# A minibinder at the helices and loops of DarP

The target is the bacterial dual-action ribosomal maturation protein DarP: MVGLYQAGPSTDLHGDRHARILAPPETACPDMTDDVDQDGSYDERPSKSARKRQSDDLQALGEALIELSESELDALPLPEQLRDAVVLARRITAHGGLYRQKQYIGKLMRKIDAEPIREALDAKRTRERVEATRFHRIEQWRDRLLREGSEAVAALAAELPHIDSKAIGKLTERARKEQEQSSQKVTPAGRELFRVLRDALSNTAP

The starting design is a minibinder of 73 residues: SVKEEFIEFLKELEQNPGYSPEAKEKFRKIREDLEGGKISLFEAIQAAVSVHLDEPNTPIAAYRQLSEIYDKL

Structure prediction before any mutation:
């Protein structure tokens, strides 16, 4: 009886951690009628939704391995069988064969301790998110400098007091003049401004 | 997928007359490495940004499109 209706997805809520929520463990999200949150005989039974979510999470985690570069894959502590399965999946072009290989990878994921893999992929995602944010902040400042000139230089210097605002101001003036001459291209001073901003906006607090 | 979108974008850059032959060859290598699994999508995008920063004649429309794809990560 009990095992016949266990499985409910919650992986559909993916964009942020809200849906998987910061407070409860990944067990016990429940419509289970006899699930009691008092310490005792009930707190180790995951709901059908929680079990499906765990299985879907492991499947998605295994499929994420297929998208890693060779060097990223080599850096993970993968059992050889799992590593070989992921490498093979990259070479499969037939839709039905790839589907079966992904299912096999998911099966392998359920047989191992996946937490080191999850932690590594989460750390990678966090680093990538930080780098993307830095890239867009650099672009926003460059665009603002090109648009506003000295007013933006002053604003940048107020936010980043360590910068050489005089040098950035001269570079900004040159970039604005170049842009007037060549609105269809990223100009030499514009490229250098990006590099200077990238260096200035790099946070390196160890 | 964003990976497929980026691969198509790289193919467009490889044919864009606004880039030097050297830059087009770099974009081709990035695409081939991405398709072959040698680099990740994120690494490929960072490499493409580097090509743009070194290229003397980067079309501004292409650079903005690269930035938009980067935002989808």
């Amino acid at each position: 009886m009990v095992g016949l209706y266990q499985a409910g997805p919650s992986t559909d809520l993916h964009g942020d951690r809200h849906a998987r929520i910061l407070a409860p463990p990944e067990t016990a999200c429940p419509d289970m009628t006899d699930d009691v949150d008092q310490d005792g005989s009930y707190d180790e039974r995951p709901s059908k939704s929680a079990r499906k979510r765990q299985s879907d999470d492991l499947q998605a985690l295994g499929e994420a391995l297929i998208e890693l570069s060779e060097s990223e894959l080599d850096a993970l502590p993968l059992p050889e069988q799992l590593r070989d399965a992921v490498v093979l999946a990259r070479r499969i072009t037939a839709h039905g064969g790839l589907y079966r290989q992904k299912q096999y990878i998911g099966k392998l994921m359920r047989k191992i301790d996946a937490e080191p893999i999850r932690e590594a992929l989460d750390a990678k995602r966090t680093r990538e998110r930080v780098e993307a944010t830095r890239f867009h902040r650099i672009e926003q400042w460059r665009d603002r400098l090109l648009r506003e000139g000295s007013e933006a230089v002053a604003a940048l210097a107020a936010e980043l007091p360590h910068i050489d605002s005089k040098a950035i101001g001269k570079l900004t003036e040159r970039a604005r003049k170049e842009q007037e001459q060549s609105s269809q291209k990223v100009t030499p001073a514009g490229r250098e401004l990006f590099r200077v901003l990238r260096d200035a906006l790099s946070n390196t607090a160890p | 997928s964003v990976k497929e979108e980026f691969i198509e974008f790289l193919k467009e850059l490889e044919q864009n007359p606004g880039y030097s032959p050297e830059a087009k060859e770099k974009f081709r290598k990035i695409r081939e490495d991405l398709e072959g699994g040698k680099i990740s999508l994120f690494e490929a995008i960072q490499a493409a940004v580097s090509v743009h920063l070194d290229e003397p004649n980067t079309p501004i429309a292409a650079y903005r499109q690269l930035s938009e794809i980067y935002d989808k990560l």

The site is largely helical. DarP presents an acidic patch at E67, E70 and E72, a helical face running from E128 to R142, and a loop around K185 and V186 that leads to R191, F194, R195 and R198. The binder meets these mainly with helices 3 and 4 and the loop between them.

All structures and outcomes here are computational predictions, not measurements. Each step makes a mutation in the baseline, the best design so far, and is judged against it.

## Helix 4 and the face around E139

Step 1, S67K, replaces a serine in binder helix 4 that hydrogen-bonds to DarP E139. With S67K, the binder may well bind far less avidly, the prediction suggests, and serine stays. The variant has no reliable placement on the target. Lysine could in principle pair with glutamate, so the likely difficulty is fitting a long side chain where a short one already reaches.

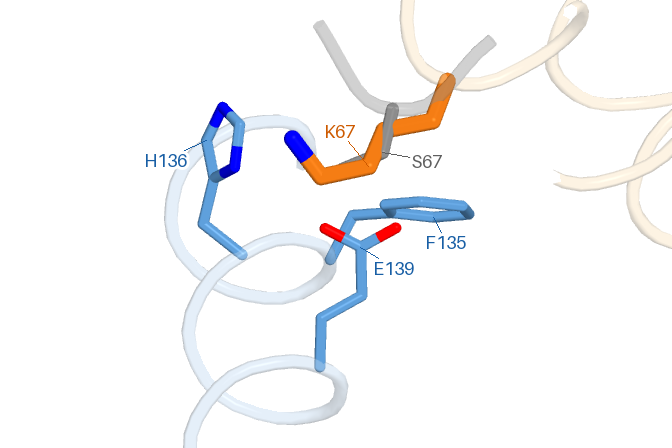
S67K beside DarP F135, H136 and E139, with the old side chain gray, the new one orange and target residues blue. The close-ups each come from a single predicted structure, whose polar contacts are dashed; a bond that most other predictions lack is treated as absent in the text.

Step 2, Y63E, changes a helix 4 tyrosine that rests against DarP V186. The predicted bottom line is binding essentially unaffected, and the baseline stands. Glutamate still touches V186 and forms a salt bridge with DarP R142, while binder T58 loses its packing against V186. The gain and loss may cancel.

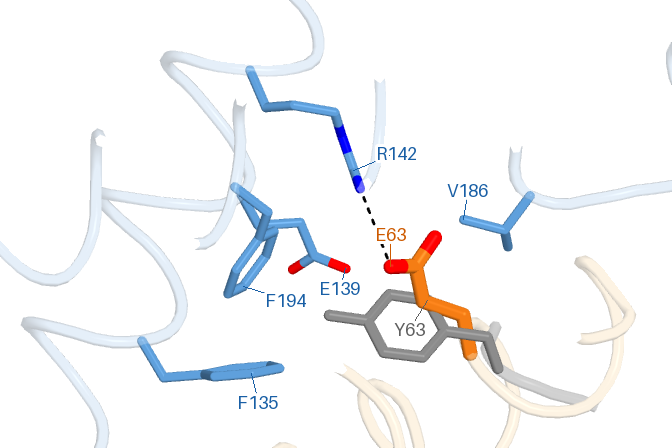
Y63E among DarP F135, E139, R142, V186 and F194.

## The acidic patch

Step 3, G37K, adds a side chain in the loop before helix 3, where glycine makes a backbone-to-backbone hydrogen bond with DarP E70. Relative to the baseline, G37K makes the modelled interaction stronger, and it is carried forward. The binder shifts but keeps that bond, and lysine forms a salt bridge with DarP E67 and lies against R90. Its charged tip and long hydrocarbon stem probably both contribute.

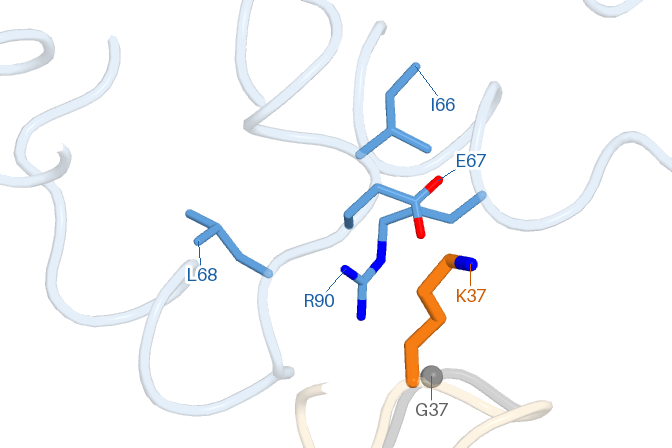
G37K near DarP I66, E67, L68 and R90.

## The end of helix 3 and the adjoining loop

Step 4, N57T, alters a binder loop asparagine that both hydrogen-bonds to and leans on DarP K185. N57T likely makes a far looser binder, by the computation, and is dropped. No dependable complex emerges. Threonine is shorter and branches near the backbone, so it may miss the hydrogen bond or distort the loop.

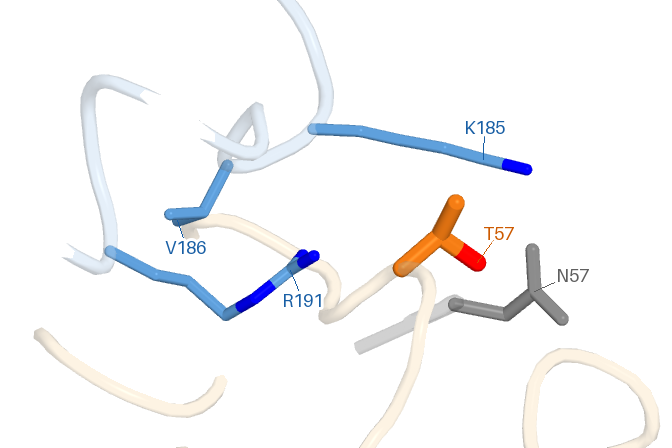
N57T with DarP K185, V186 and R191.

Step 5, P56Y, replaces the neighbouring proline, whose backbone accepts a hydrogen bond from DarP R191. Our model suggests that P56Y severely hinders recognition, so proline remains. The bound arrangement becomes uncertain. Proline may hold the loop in shape, a role that a bulky, less constrained tyrosine would fill poorly.

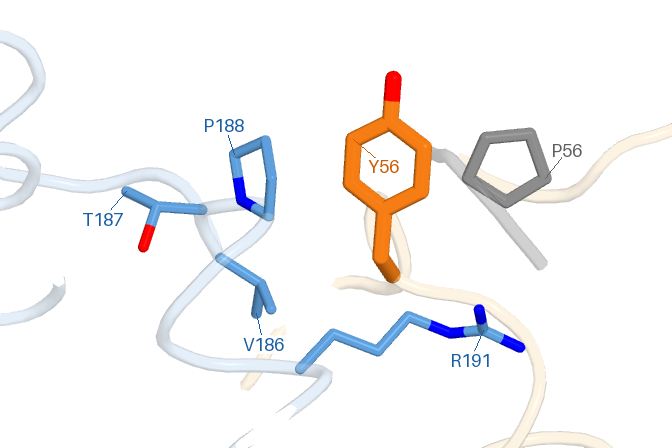
P56Y beside DarP V186, T187, P188 and R191.

Step 6, L53N, changes a helix 3 leucine that sits against DarP F194 while its backbone hydrogen-bonds to R191 and R195. The expectation is that L53N greatly weakens binding, and it is set aside. The new contacts cannot be assigned with confidence. Asparagine is close to leucine in size but polar, and presumably a poor partner for an aromatic ring.

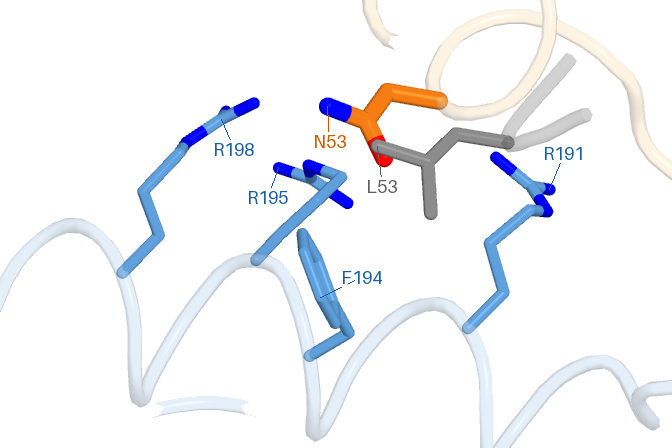
L53N facing DarP R191, F194, R195 and R198.

## The start of helix 3

Step 7, F42K, replaces a phenylalanine early in helix 3 that lies across DarP E128 and E131. With F42K, the binder is predicted to bind much less avidly, and the baseline is kept. No trustworthy binding geometry is found. The nearby glutamates would seem to invite lysine, so the contacts do not explain this result.

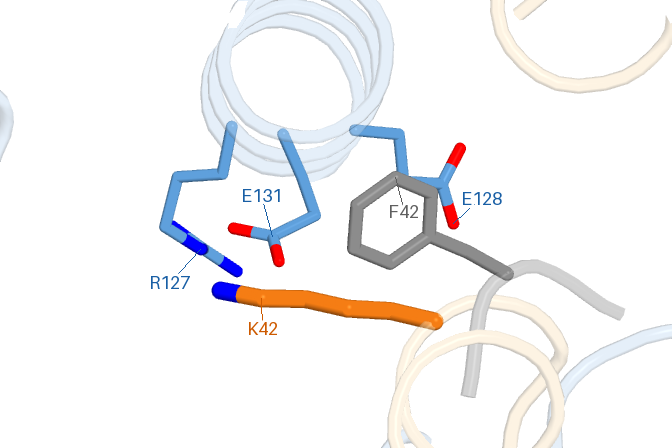
F42K near DarP R127, E128 and E131.

Step 8, F42D, puts the opposite charge in place of the same ring against DarP E128 and E131. The computed verdict is far poorer binding, and the mutation is discarded. Again the binder cannot be placed reliably. Repulsion from the glutamates is plausible, but the failure of both signs suggests a broader cost, perhaps that of partly shielding a charge from water.

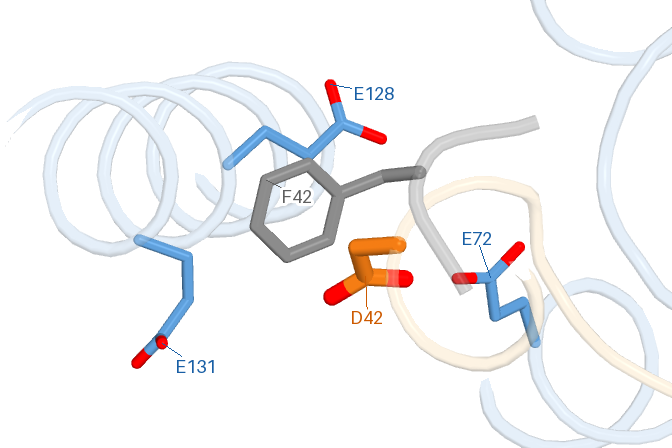
F42D with DarP E72, E128 and E131.

## Backbone contacts with R191

Step 9, P56L, returns to the loop proline whose backbone bonds to DarP R191. Relative to the baseline, P56L makes the predicted interaction weaker, and it is not retained. The backbone bond survives, and binder Y63 even gains contact with DarP E139 and R142, so lost contacts are not the explanation. As with tyrosine, the cost may lie in giving up proline's rigidity, though leucine is less disruptive.

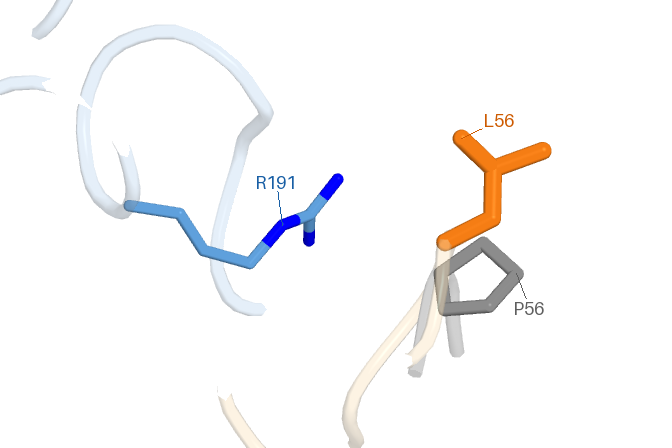
P56L beside DarP R191.

Step 10, L53Y, enlarges the helix 3 leucine that touches DarP F194 and bonds through its backbone to R191 and R195. L53Y is expected to make a looser binder, so leucine stays. Tyrosine still meets F194, but the binder moves and those backbone bonds disappear. Also lost are the contacts of binder I60 with DarP Q184 and of Y63 with V186, both of them packing, and the hydrogen bond from binder S67 to DarP E139. Taken with L53N, this suggests a need for a nonpolar side chain of moderate size.

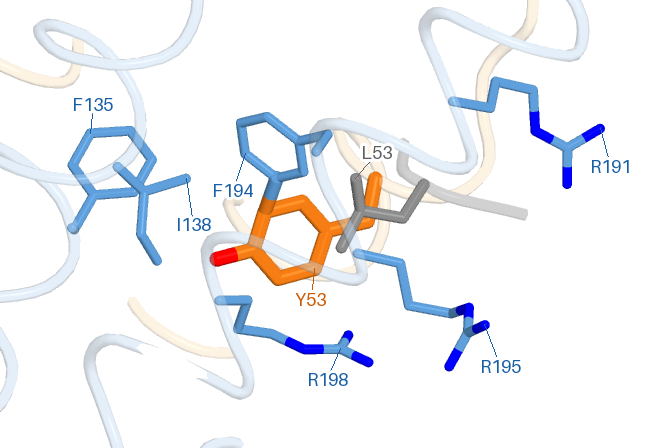
L53Y among DarP F135, I138, R191, F194, R195 and R198.

Step 11, E55P, changes a loop glutamate that also offers its backbone to DarP R191. Our model suggests that E55P hinders recognition, and the baseline holds. The R191 bond persists in a shifted complex. Binder S40 and Y63 now touch DarP E72 and F194, respectively, and binder E43 leaves the like charge of E72 to hydrogen-bond with DarP S71. However, binder K3 and K37 lose their salt bridges to DarP E67. A constraint in this loop may thus tilt the binder at the expense of distant ion pairs.

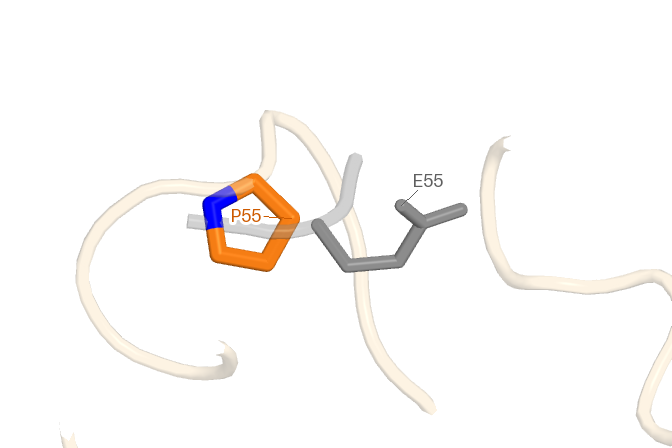
E55P, with no DarP residue near enough to be drawn.

## Helices 3 and 4 against the DarP helices

Step 12, D71Q, replaces a helix 4 aspartate that touches and hydrogen-bonds to DarP H136. The prediction is that D71Q strengthens binding, and it joins G37K in the baseline. Glutamine keeps both kinds of contact as the binder shifts. Binder E43 trades its closeness to DarP E72 for a hydrogen bond with S71, while binder K3 loses its salt bridge to DarP E67. The longer, neutral side chain may allow a more comfortable seating.

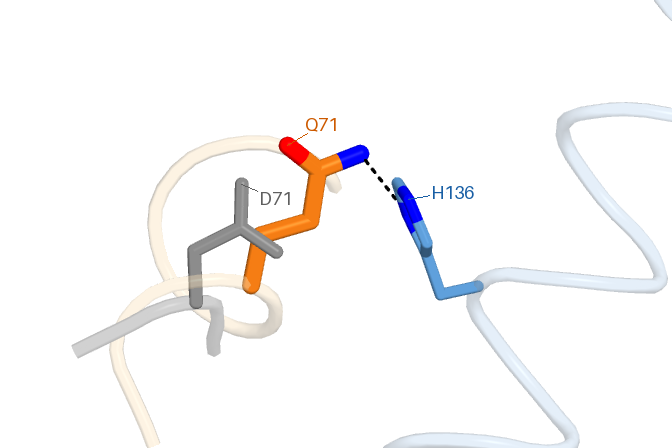
D71Q against DarP H136.

Step 13, S50D, changes a helix 3 serine with no persistent target contact. With S50D, the modelled binder may well bind about as before, and serine is kept. Aspartate forms a salt bridge with DarP R198, but binder E43 gives up its bond to DarP S71 and again approaches E72. The new attraction may be offset by the returning repulsion.

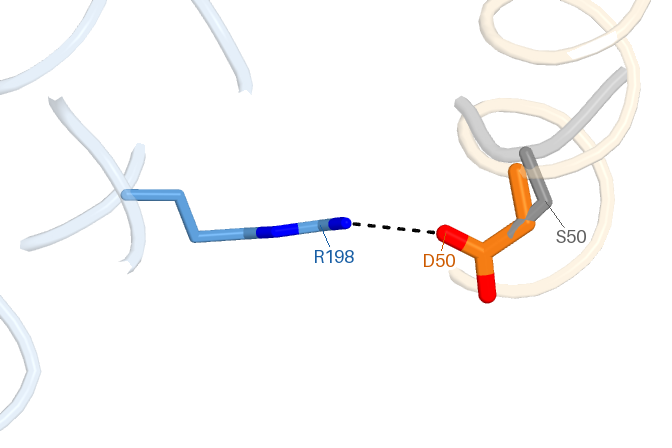
S50D beside DarP R198.

Step 14, Y70V, shrinks a helix 4 tyrosine that covers DarP A132 and F135. The bottom line is poorer predicted binding, and tyrosine remains. Valine reaches only F135, and the binder shifts, bringing its N57 snugly against DarP K185. The smaller side chain probably covers too little of this nonpolar patch, and valine is also a modest helix former.

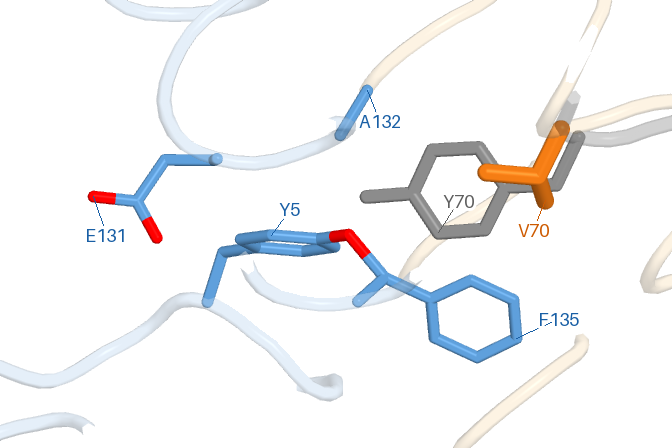
Y70V near DarP Y5, E131, A132 and F135.

Step 15, F42S, revisits the helix 3 phenylalanine lying over DarP E128 and E131. Relative to the baseline, F42S makes the computed interaction stronger, and it is adopted. Serine keeps contact with E128 and hydrogen-bonds to E131. Binder Q46 also bonds to E131, and binder K3 regains its salt bridge with DarP E67. A small, neutral hydroxyl seems to suit these carboxylates, donating a hydrogen bond that phenylalanine cannot, without the charge of lysine or aspartate.

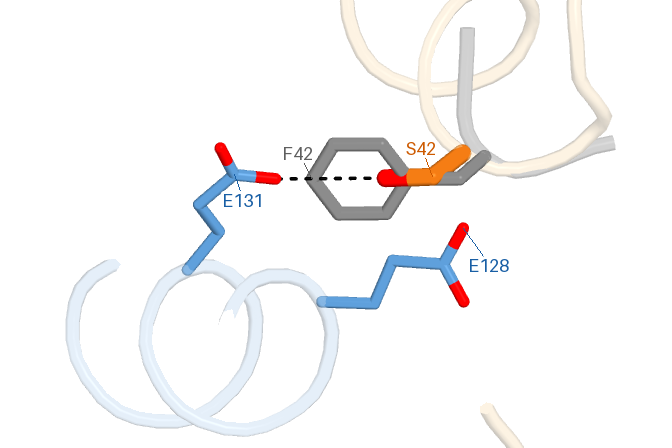
F42S with DarP E128 and E131.

## Where loop meets loop

Step 16, T58N, replaces a binder loop threonine that nestles against DarP V186 and pairs with it backbone to backbone. T58N is predicted to make a far looser binder and is rejected. No convincing bound structure results. Although asparagine has the same backbone groups, threonine's branched side chain may be what aligns them, while its methyl group suits the valine.

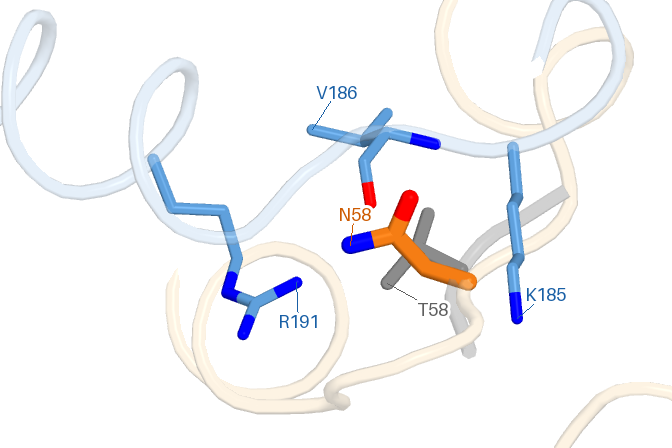
T58N, laid onto the earlier design's pose, beside DarP K185, V186 and R191.

## The whole interface

The best design of the series, G37K+F42S+D71Q, is predicted to bind far better than the start, with a confidently modelled interface: SVKEEFIEFLKELEQNPGYSPEAKEKFRKIREDLEGKKISLSEAIQAAVSVHLDEPNTPIAAYRQLSEIYQKL

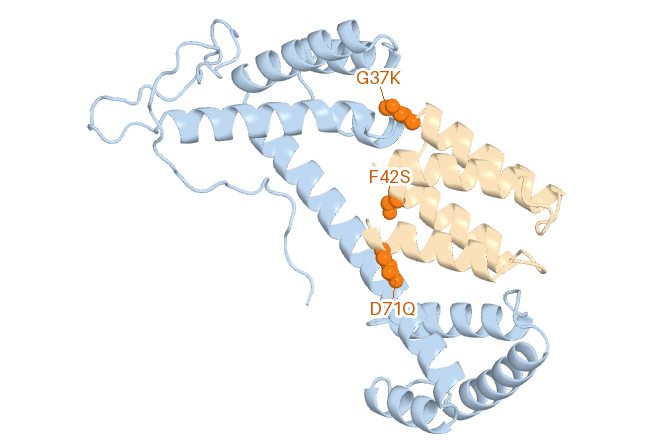
The final complex, with DarP pale blue, the binder pale orange and the side chains that differ from the start as orange spheres.

The predictions favor a binder whose central loop keeps its shape, so that the backbones of T58 and I60 pair with DarP V186 and Q184, and those of L53 and E55 meet DarP R191. Binder E55, P56, N57 and T58 each outperform the replacements tried. Nonpolar contacts call for matched sizes: leucine at binder position 53 against DarP F194, and a broad ring at 70 over DarP A132 and F135.

At the polar contacts, the predictions favor small neutral hydrogen-bond donors at binder positions 42 and 67, facing DarP E131 and E139, glutamine at 71 against DarP H136, and lysine at 37 beside DarP E67 and R90. In the final model these last two side chains contribute by close contact, without their earlier hydrogen bond and salt bridge. The changes to avoid are either charge at 42, lysine at 67, a polar or oversized residue at 53, and substitutions likely to reshape the loop. Added salt bridges from positions 50 and 63 bring no clear predicted gain, which suggests that fit matters more here than charge pairing alone.